# Antibody Fv design against a Nocardiopsis dehydratase

The target is a putative pterin-4-alpha-carbinolamine dehydratase from Nocardiopsis.

Target sequence: MAVLSEEEIRDGLGRLVGWEWDTEGAAIRRSVRLVGFLEAVSLVNEVAQAAEQAGHHPDIDIRYDTVSLALSTHDEGGVTEKDMALAARVDELVEGTARVAE

Starting Fv, numbered sequentially along each chain: VH: EVQLVESGGGLVKPGGSLRLSCAASGFTLRKYQMHWVRQTPEKRLEWVATILRRSGKTYFPDSVKGRFTISRDNAKNSLYLQMNSLRAEDTAVYYCARLNIDREKDKIIGLDVWGQGTTVTVSS VL: DIVMTQTPLSLSVTPGQPASISCKSSQRPPFPLLDNYLNWYLQKPGQSPQLLIYYASNRFSGVPDRFSGSGSGTDFTLKISRVEAEDVGVYYCMQDLKRPLTFGGGTKVEIK

Folding the sequences together gives this model.
Amino acid sequence: MAVLSEEEIRDGLGRLVGWEWDTEGAAIRRSVRLVGFLEAVSLVNEVAQAAEQAGHHPDIDIRYDTVSLALSTHDEGGVTEKDMALAARVDELVEGTARVAE
Amino acid sequence: EVQLVESGGGLVKPGGSLRLSCAASGFTLRKYQMHWVRQTPEKRLEWVATILRRSGKTYFPDSVKGRFTISRDNAKNSLYLQMNSLRAEDTAVYYCARLNIDREKDKIIGLDVWGQGTTVTVSS
Amino acid sequence: DIVMTQTPLSLSVTPGQPASISCKSSQRPPFPLLDNYLNWYLQKPGQSPQLLIYYASNRFSGVPDRFSGSGSGTDFTLKISRVEAEDVGVYYCMQDLKRPLTFGGGTKVEIK
Repeated sequence: MAVLSEEEIRDGLGRLVGWEWDTEGAAIRRSVRLVGFLEAVSLVNEVAQAAEQAGHHPDIDIRYDTVSLALSTHDEGGVTEKDMALAARVDELVEGTARVAE
Repeated sequence: EVQLVESGGGLVKPGGSLRLSCAASGFTLRKYQMHWVRQTPEKRLEWVATILRRSGKTYFPDSVKGRFTISRDNAKNSLYLQMNSLRAEDTAVYYCARLNIDREKDKIIGLDVWGQGTTVTVSS
Repeated sequence: DIVMTQTPLSLSVTPGQPASISCKSSQRPPFPLLDNYLNWYLQKPGQSPQLLIYYASNRFSGVPDRFSGSGSGTDFTLKISRVEAEDVGVYYCMQDLKRPLTFGGGTKVEIK
């Protein structure tokens, strides 16, 4: 699994929803605001299940009703296709969550 | 008095297009998450579209995604459903509905205001 | 997709007698504390649906107290303690935990 170039990361982000490249941390990030704390924990449970199935795990931060996710391949020192694939899966889970904040 | 009134239904051939309108009165439509729900001839209820109040982000089930578009016109206090590439299974009574939120408790309640519906028939 | 299964498909009830309608979800909620995202709607003959119950057990404004909802997780029940003529129609449950939002198939309540 090779670390993606800047051009490859930006191209991959075009196929994703709400993910940004973090130039400081060599990761891609997304934040999602839910209706409440329990809904935020529920999304994290879904993401956790997807991460275990993929064998690849995001950094997850829950602040009140907001879930912040960061994806990087620490062993490679950058963003790889594993990060892009899991980000796409997370996009599906977020799309399926009916009770997001407005 | 809070009210929703749908219009624009009719008979259309498969592959055709139709635009439904939903006029809101008694409240500002822009301040609410709005939905389209259809009822088939077998009386099944099916969700078909959502538009969020602030972002305007839209959601659709796979059965209509790519064929249906939801939008609103704030100046006319109206919601629209553009339906393209219509199929026989799209035959239904189409309702617009308002999502009620308890803002003091920050809780979603349910679809508390529905229009009377407009009938769409897709037939050769 | 979450499938909502209602039973029975229809009820014929003598006025003043109770009615009970079951709604079962095909999936457990992903977080056990979010176990009551279920609404009940009534569609009276010739009318559009109207909200009766939200969060499984809360009566919406103006709904008579003979209507009660219960259940959590995957199994939900709507009860009418004494059916009146105005209660005739089709009852639908709906889950709004996950998109697509899905309704049960409906239960028709009639008076004998």

All structures and binding effects described here are computed, and none has been measured.

## Light-chain CDR3

Step 1, light-chain R99Y, is predicted to bind more tightly than the starting design. The arginine hydrogen-bonds to the backbone of target Glu95 and Thr97 and rests against Gly96 and Ala98. Tyrosine gives up those bonds, keeps the main-chain bond to target Gly96, and lies against Thr97 and Ala98, suggesting that a flat ring suits this stretch. Contacts at target Glu102 also shift, with heavy-chain Arg53 and Ser55 gaining hydrogen bonds and Gln33 losing its own. This variant becomes the reference, the design that later changes build on and are compared with.

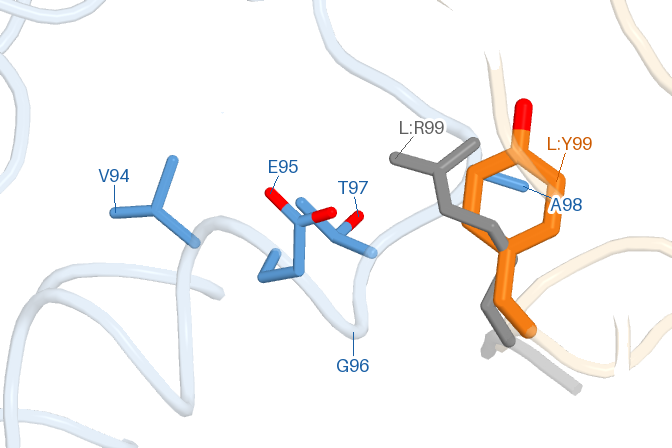
Light-chain R99Y beside target Val94 to Ala98, with the old side chain gray, the new one orange and target residues blue. Only one of the repeated predictions is pictured each time, with dashes for its possible hydrogen bonds; the text counts only contacts that most of the models share.

In step 2, the light-chain Y99D variant is modelled to engage the target far less strongly than the reference. It has no reliable docked structure, so its contacts are unknown. Aspartate plausibly suffers from both losing the ring against target Thr97 and Ala98 and bringing negative charge near Glu95.

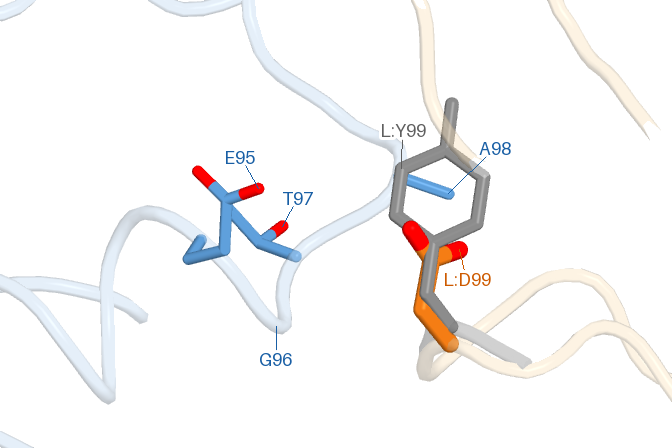
Light-chain Y99D, laid onto the earlier design's pose, with target Glu95 to Ala98.

If we introduce light-chain K98R in step 3, predicted binding holds steady. Lysine and arginine each form a salt bridge with target Glu46, so either positive side chain appears to serve. The reference keeps lysine.

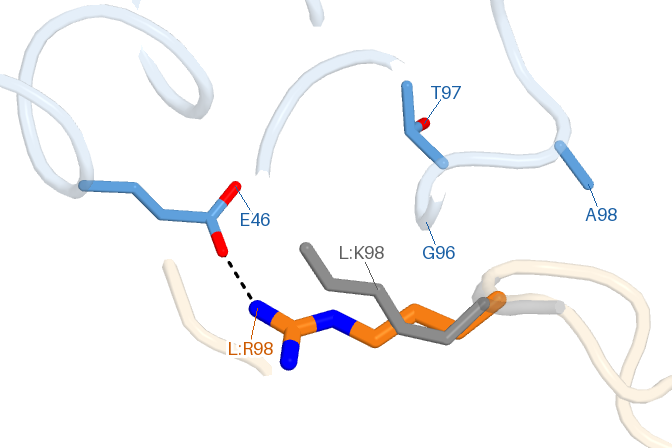
Light-chain K98R with target Glu46, Gly96, Thr97 and Ala98.

Step 4, light-chain D96P, is predicted to be on par with the reference. Proline retains the backbone hydrogen bond with target Arg99 but loses aspartate's salt bridge to it, and some heavy-chain contacts with target Glu95 and Glu102 also drop away. The charge pair seems dispensable with proline here, but the change is not carried forward.

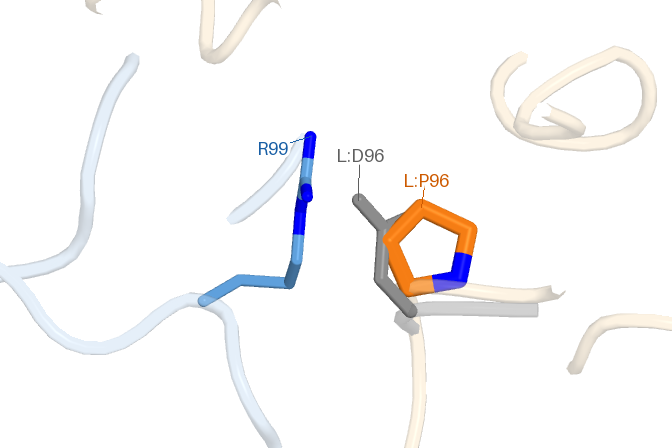
Light-chain D96P with target Arg99.

## Heavy-chain CDR2 and the CDR3 loops

In step 5, the heavy-chain K57L variant is computed to engage less strongly than the reference. Lysine forms a salt bridge with target Glu95, whereas leucine finds no lasting contact. A shorter, uncharged side chain probably has little to offer this acidic spot, and lysine stays.

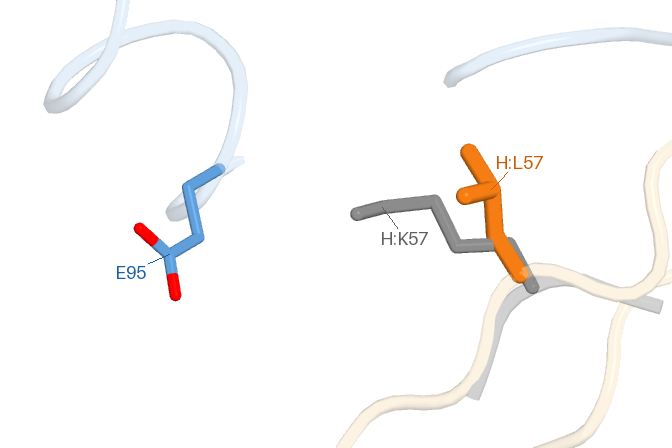
Heavy-chain K57L with target Glu95.

With heavy-chain D106L in step 6, we can expect about the same binding. Leucine still sits against target Gly36 but cannot make aspartate's hydrogen bond to Tyr64. Elsewhere, heavy-chain Lys57 approaches the like-charged target Arg30, and heavy-chain Tyr59 leaves target Glu95. These shifts appear to cost little overall, and the reference is unchanged.

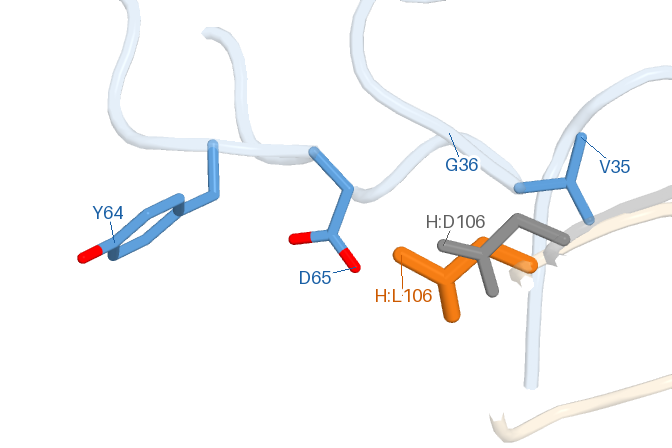
Heavy-chain D106L with target Val35, Gly36, Tyr64 and Asp65.

Step 7, light-chain L101P, is predicted to bind far more loosely and is dropped. Leucine only grazes target Ala98, and the proline variant cannot be placed on the target with confidence. So slight a contact does not explain the loss. Proline may instead distort the base of light-chain CDR3, whose main chain pairs with the target's.

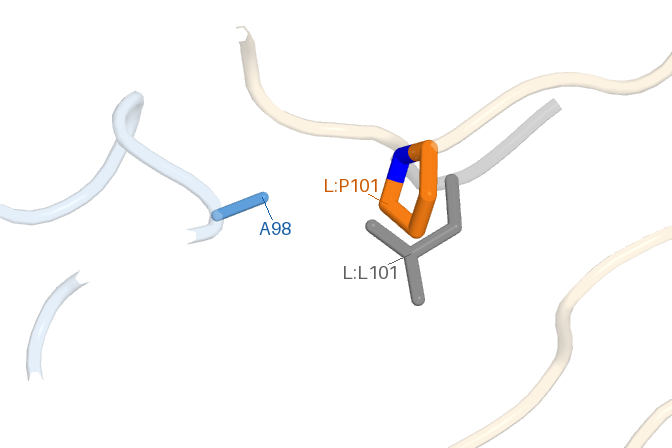
Light-chain L101P with target Ala98.

In step 8, the heavy-chain G56L variant is modelled to engage about as strongly as the reference. Both residues merely brush target Glu102, so the added side chain presumably finds nothing to grip. Glycine is retained.

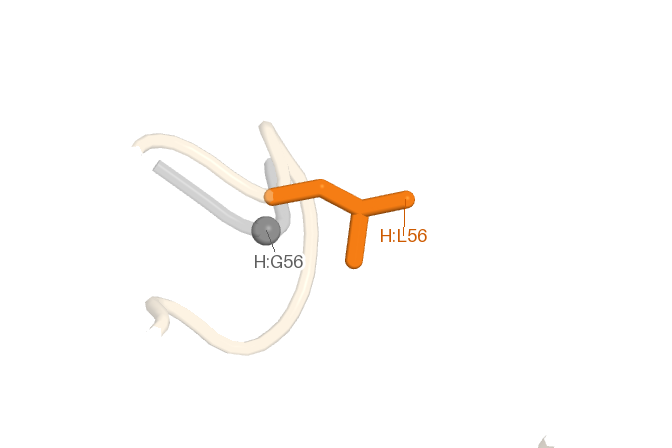
Heavy-chain G56L, with no target residue near enough to be drawn.

If we introduce heavy-chain K57P in step 9, the prediction is looser binding. The salt bridge to target Glu95 disappears with nothing stable in its place, and heavy-chain Arg53 and Arg54 lose contacts with target Glu102. Proline may disturb the loop, but the missing charge is the simplest explanation that also covers leucine. Lysine again stays.

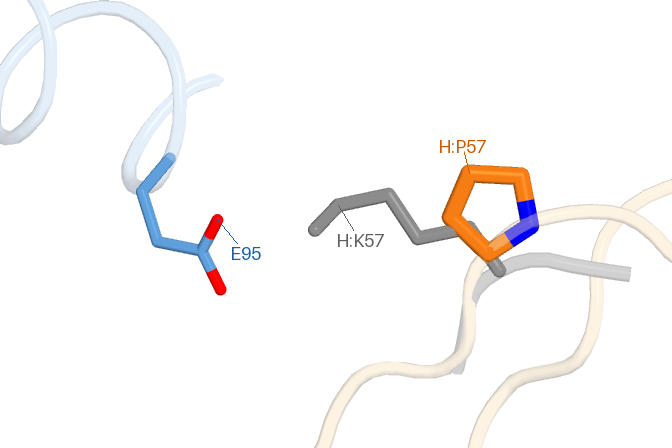
Heavy-chain K57P with target Glu95.

## Around target Arg99

Step 10, light-chain D96I, is predicted to be looser than the reference and is set aside. Isoleucine keeps the backbone hydrogen bond with target Arg99 and loses the salt bridge, while heavy-chain Arg53 loses its bond to the backbone of target Glu102. Proline shares those losses without a penalty, so the contacts do not explain the difference. A bulky, branched side chain may simply fit this loop less well.

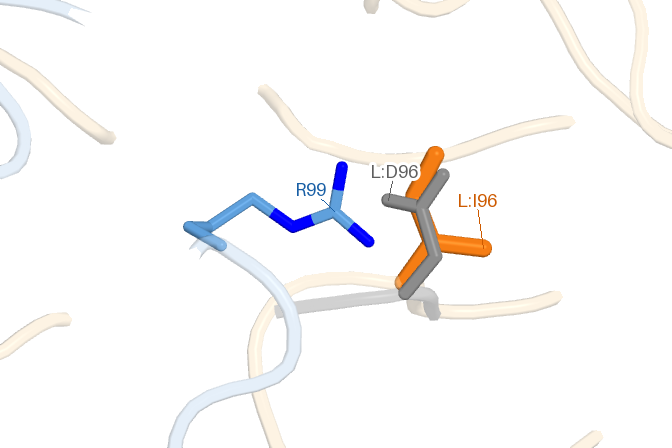
Light-chain D96I with target Arg99.

In step 11, the light-chain L97A variant is computed to engage less strongly. Alanine preserves the main-chain bond with target Ala98 but lacks leucine's packing against Arg99. Light-chain Phe31 and Leu34 also lose touch with target Val41 and Leu38, respectively, as does heavy-chain Tyr59 with target Glu95. Leucine's bulk may support packing beyond its own contact, and it remains in the reference.

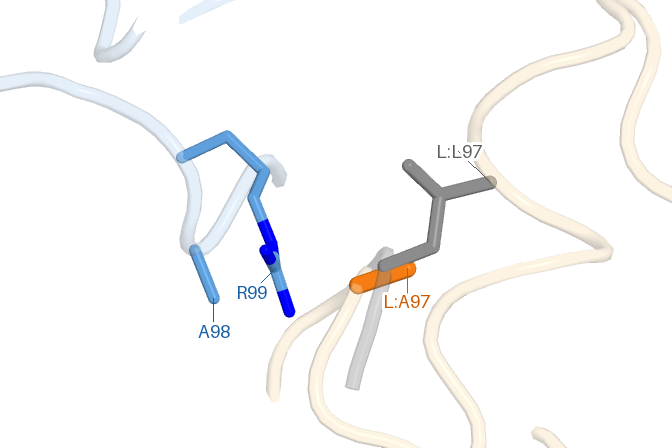
Light-chain L97A with target Ala98 and Arg99.

With heavy-chain I108L in step 12, we can expect tighter binding. Both isomers lie against target Val35 and Arg99, and the only gain is packing between heavy-chain Arg53 and target Glu102. The local contacts do not explain the improvement, though leucine's branching may better fit the valine and the nonpolar stem of the arginine. The change joins light-chain R99Y in the reference.

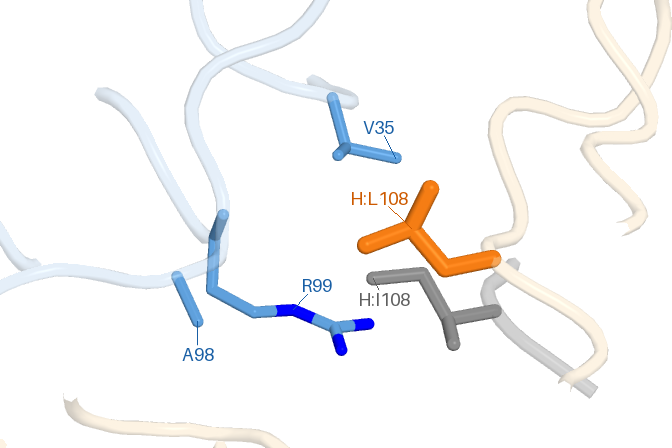
Heavy-chain I108L with target Val35, Ala98 and Arg99.

## Light-chain CDR1 and CDR3

Step 13, light-chain F31N, is predicted to bind far more loosely than the new reference. Phenylalanine covers target Val41, Ser42 and Asn45 along a helix, while asparagine only skims Ser42 and Asn45. Light-chain Leu34 moves from target Leu38 and Glu39 to Arg99, and light-chain Leu33 settles against target Ser42. A small polar residue probably cannot hold the loop on the helix as the ring does, and phenylalanine stays.

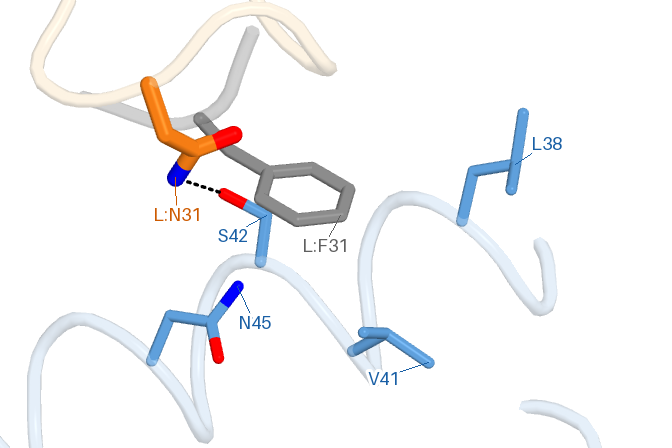
Light-chain F31N with target Leu38, Val41, Ser42 and Asn45.

In step 14, the light-chain Y99R variant is modelled to engage far less strongly than the reference. Arginine recovers its hydrogen bonds to the backbone of target Glu95 and Thr97 but loses tyrosine's packing against Thr97. Heavy-chain Arg53, Arg54 and Ser55 also lose backbone hydrogen bonds at target Glu102. This largely mirrors step 1 and suggests that tyrosine, which is kept, helps seat both chains.

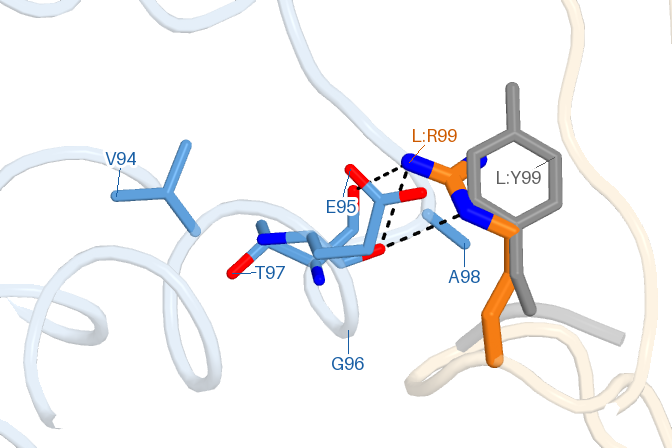
Light-chain Y99R with target Val94 to Ala98.

If we introduce light-chain Y37F in step 15, the prediction is tighter binding. Tyrosine hydrogen-bonds to target Glu39 and rests against Glu39 and Arg99, whereas phenylalanine, lacking the hydroxyl, only just reaches Arg99. Light-chain Phe31 also loses its packing with target Val41 and Ser42, and heavy-chain Asp106 with target Gly36. These losses do not account for the gain, although target Glu39 still has a hydrogen-bond partner in light-chain Tyr55. The change is carried forward.

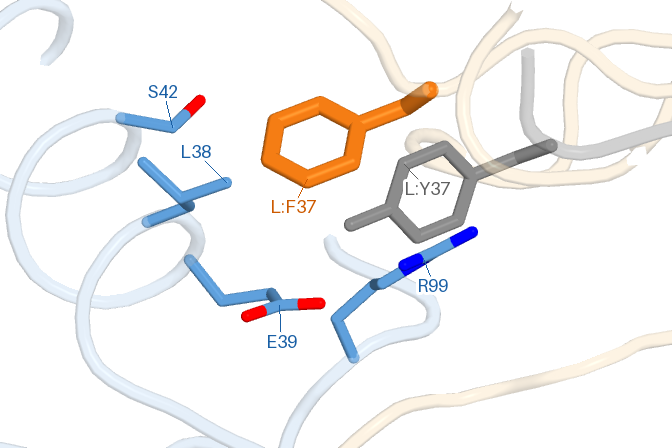
Light-chain Y37F with target Leu38, Glu39, Ser42 and Arg99.

## The whole interface

The best design combines light-chain Y37F+R99Y with heavy-chain I108L. It is predicted to bind far better than the starting Fv, and its interface is modelled with confidence.

Final Fv: VH: EVQLVESGGGLVKPGGSLRLSCAASGFTLRKYQMHWVRQTPEKRLEWVATILRRSGKTYFPDSVKGRFTISRDNAKNSLYLQMNSLRAEDTAVYYCARLNIDREKDKLIGLDVWGQGTTVTVSS VL: DIVMTQTPLSLSVTPGQPASISCKSSQRPPFPLLDNFLNWYLQKPGQSPQLLIYYASNRFSGVPDRFSGSGSGTDFTLKISRVEAEDVGVYYCMQDLKYPLTFGGGTKVEIK

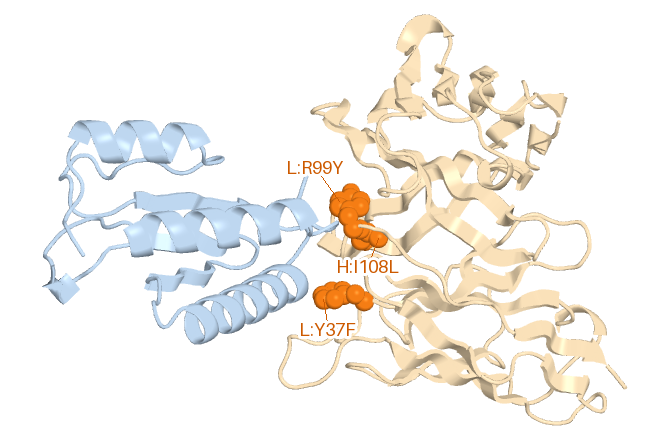
The final complex, with the target pale blue, the binder pale orange and the side chains that differ from the start as orange spheres.

The predictions favor a binder that holds the target from Glu95 to Glu102. Light-chain CDR3 pairs its main chain with target Gly96 and Ala98. Among the residues tried in that loop, it does best with tyrosine at 99, leucine at 97 and 101, and aspartate or proline at 96, while lysine or arginine at 98 meets target Glu46. On the heavy chain, the predictions favor Lys57 opposite target Glu95 and Leu108 against target Val35 and Arg99, with CDR2 residues 52 to 55 gathered around target Glu102. Heavy-chain positions 56 and 106 accept leucine without benefit. Phenylalanine is preferred at light-chain 31 and 37, although neither ring makes a firm target contact in the final model.

The predictions argue most strongly against arginine or aspartate at light-chain 99, proline at light-chain 101 and asparagine at light-chain 31. They also disfavor isoleucine at light-chain 96, trimming light-chain Leu97 to alanine, and removing the positive charge at heavy-chain 57.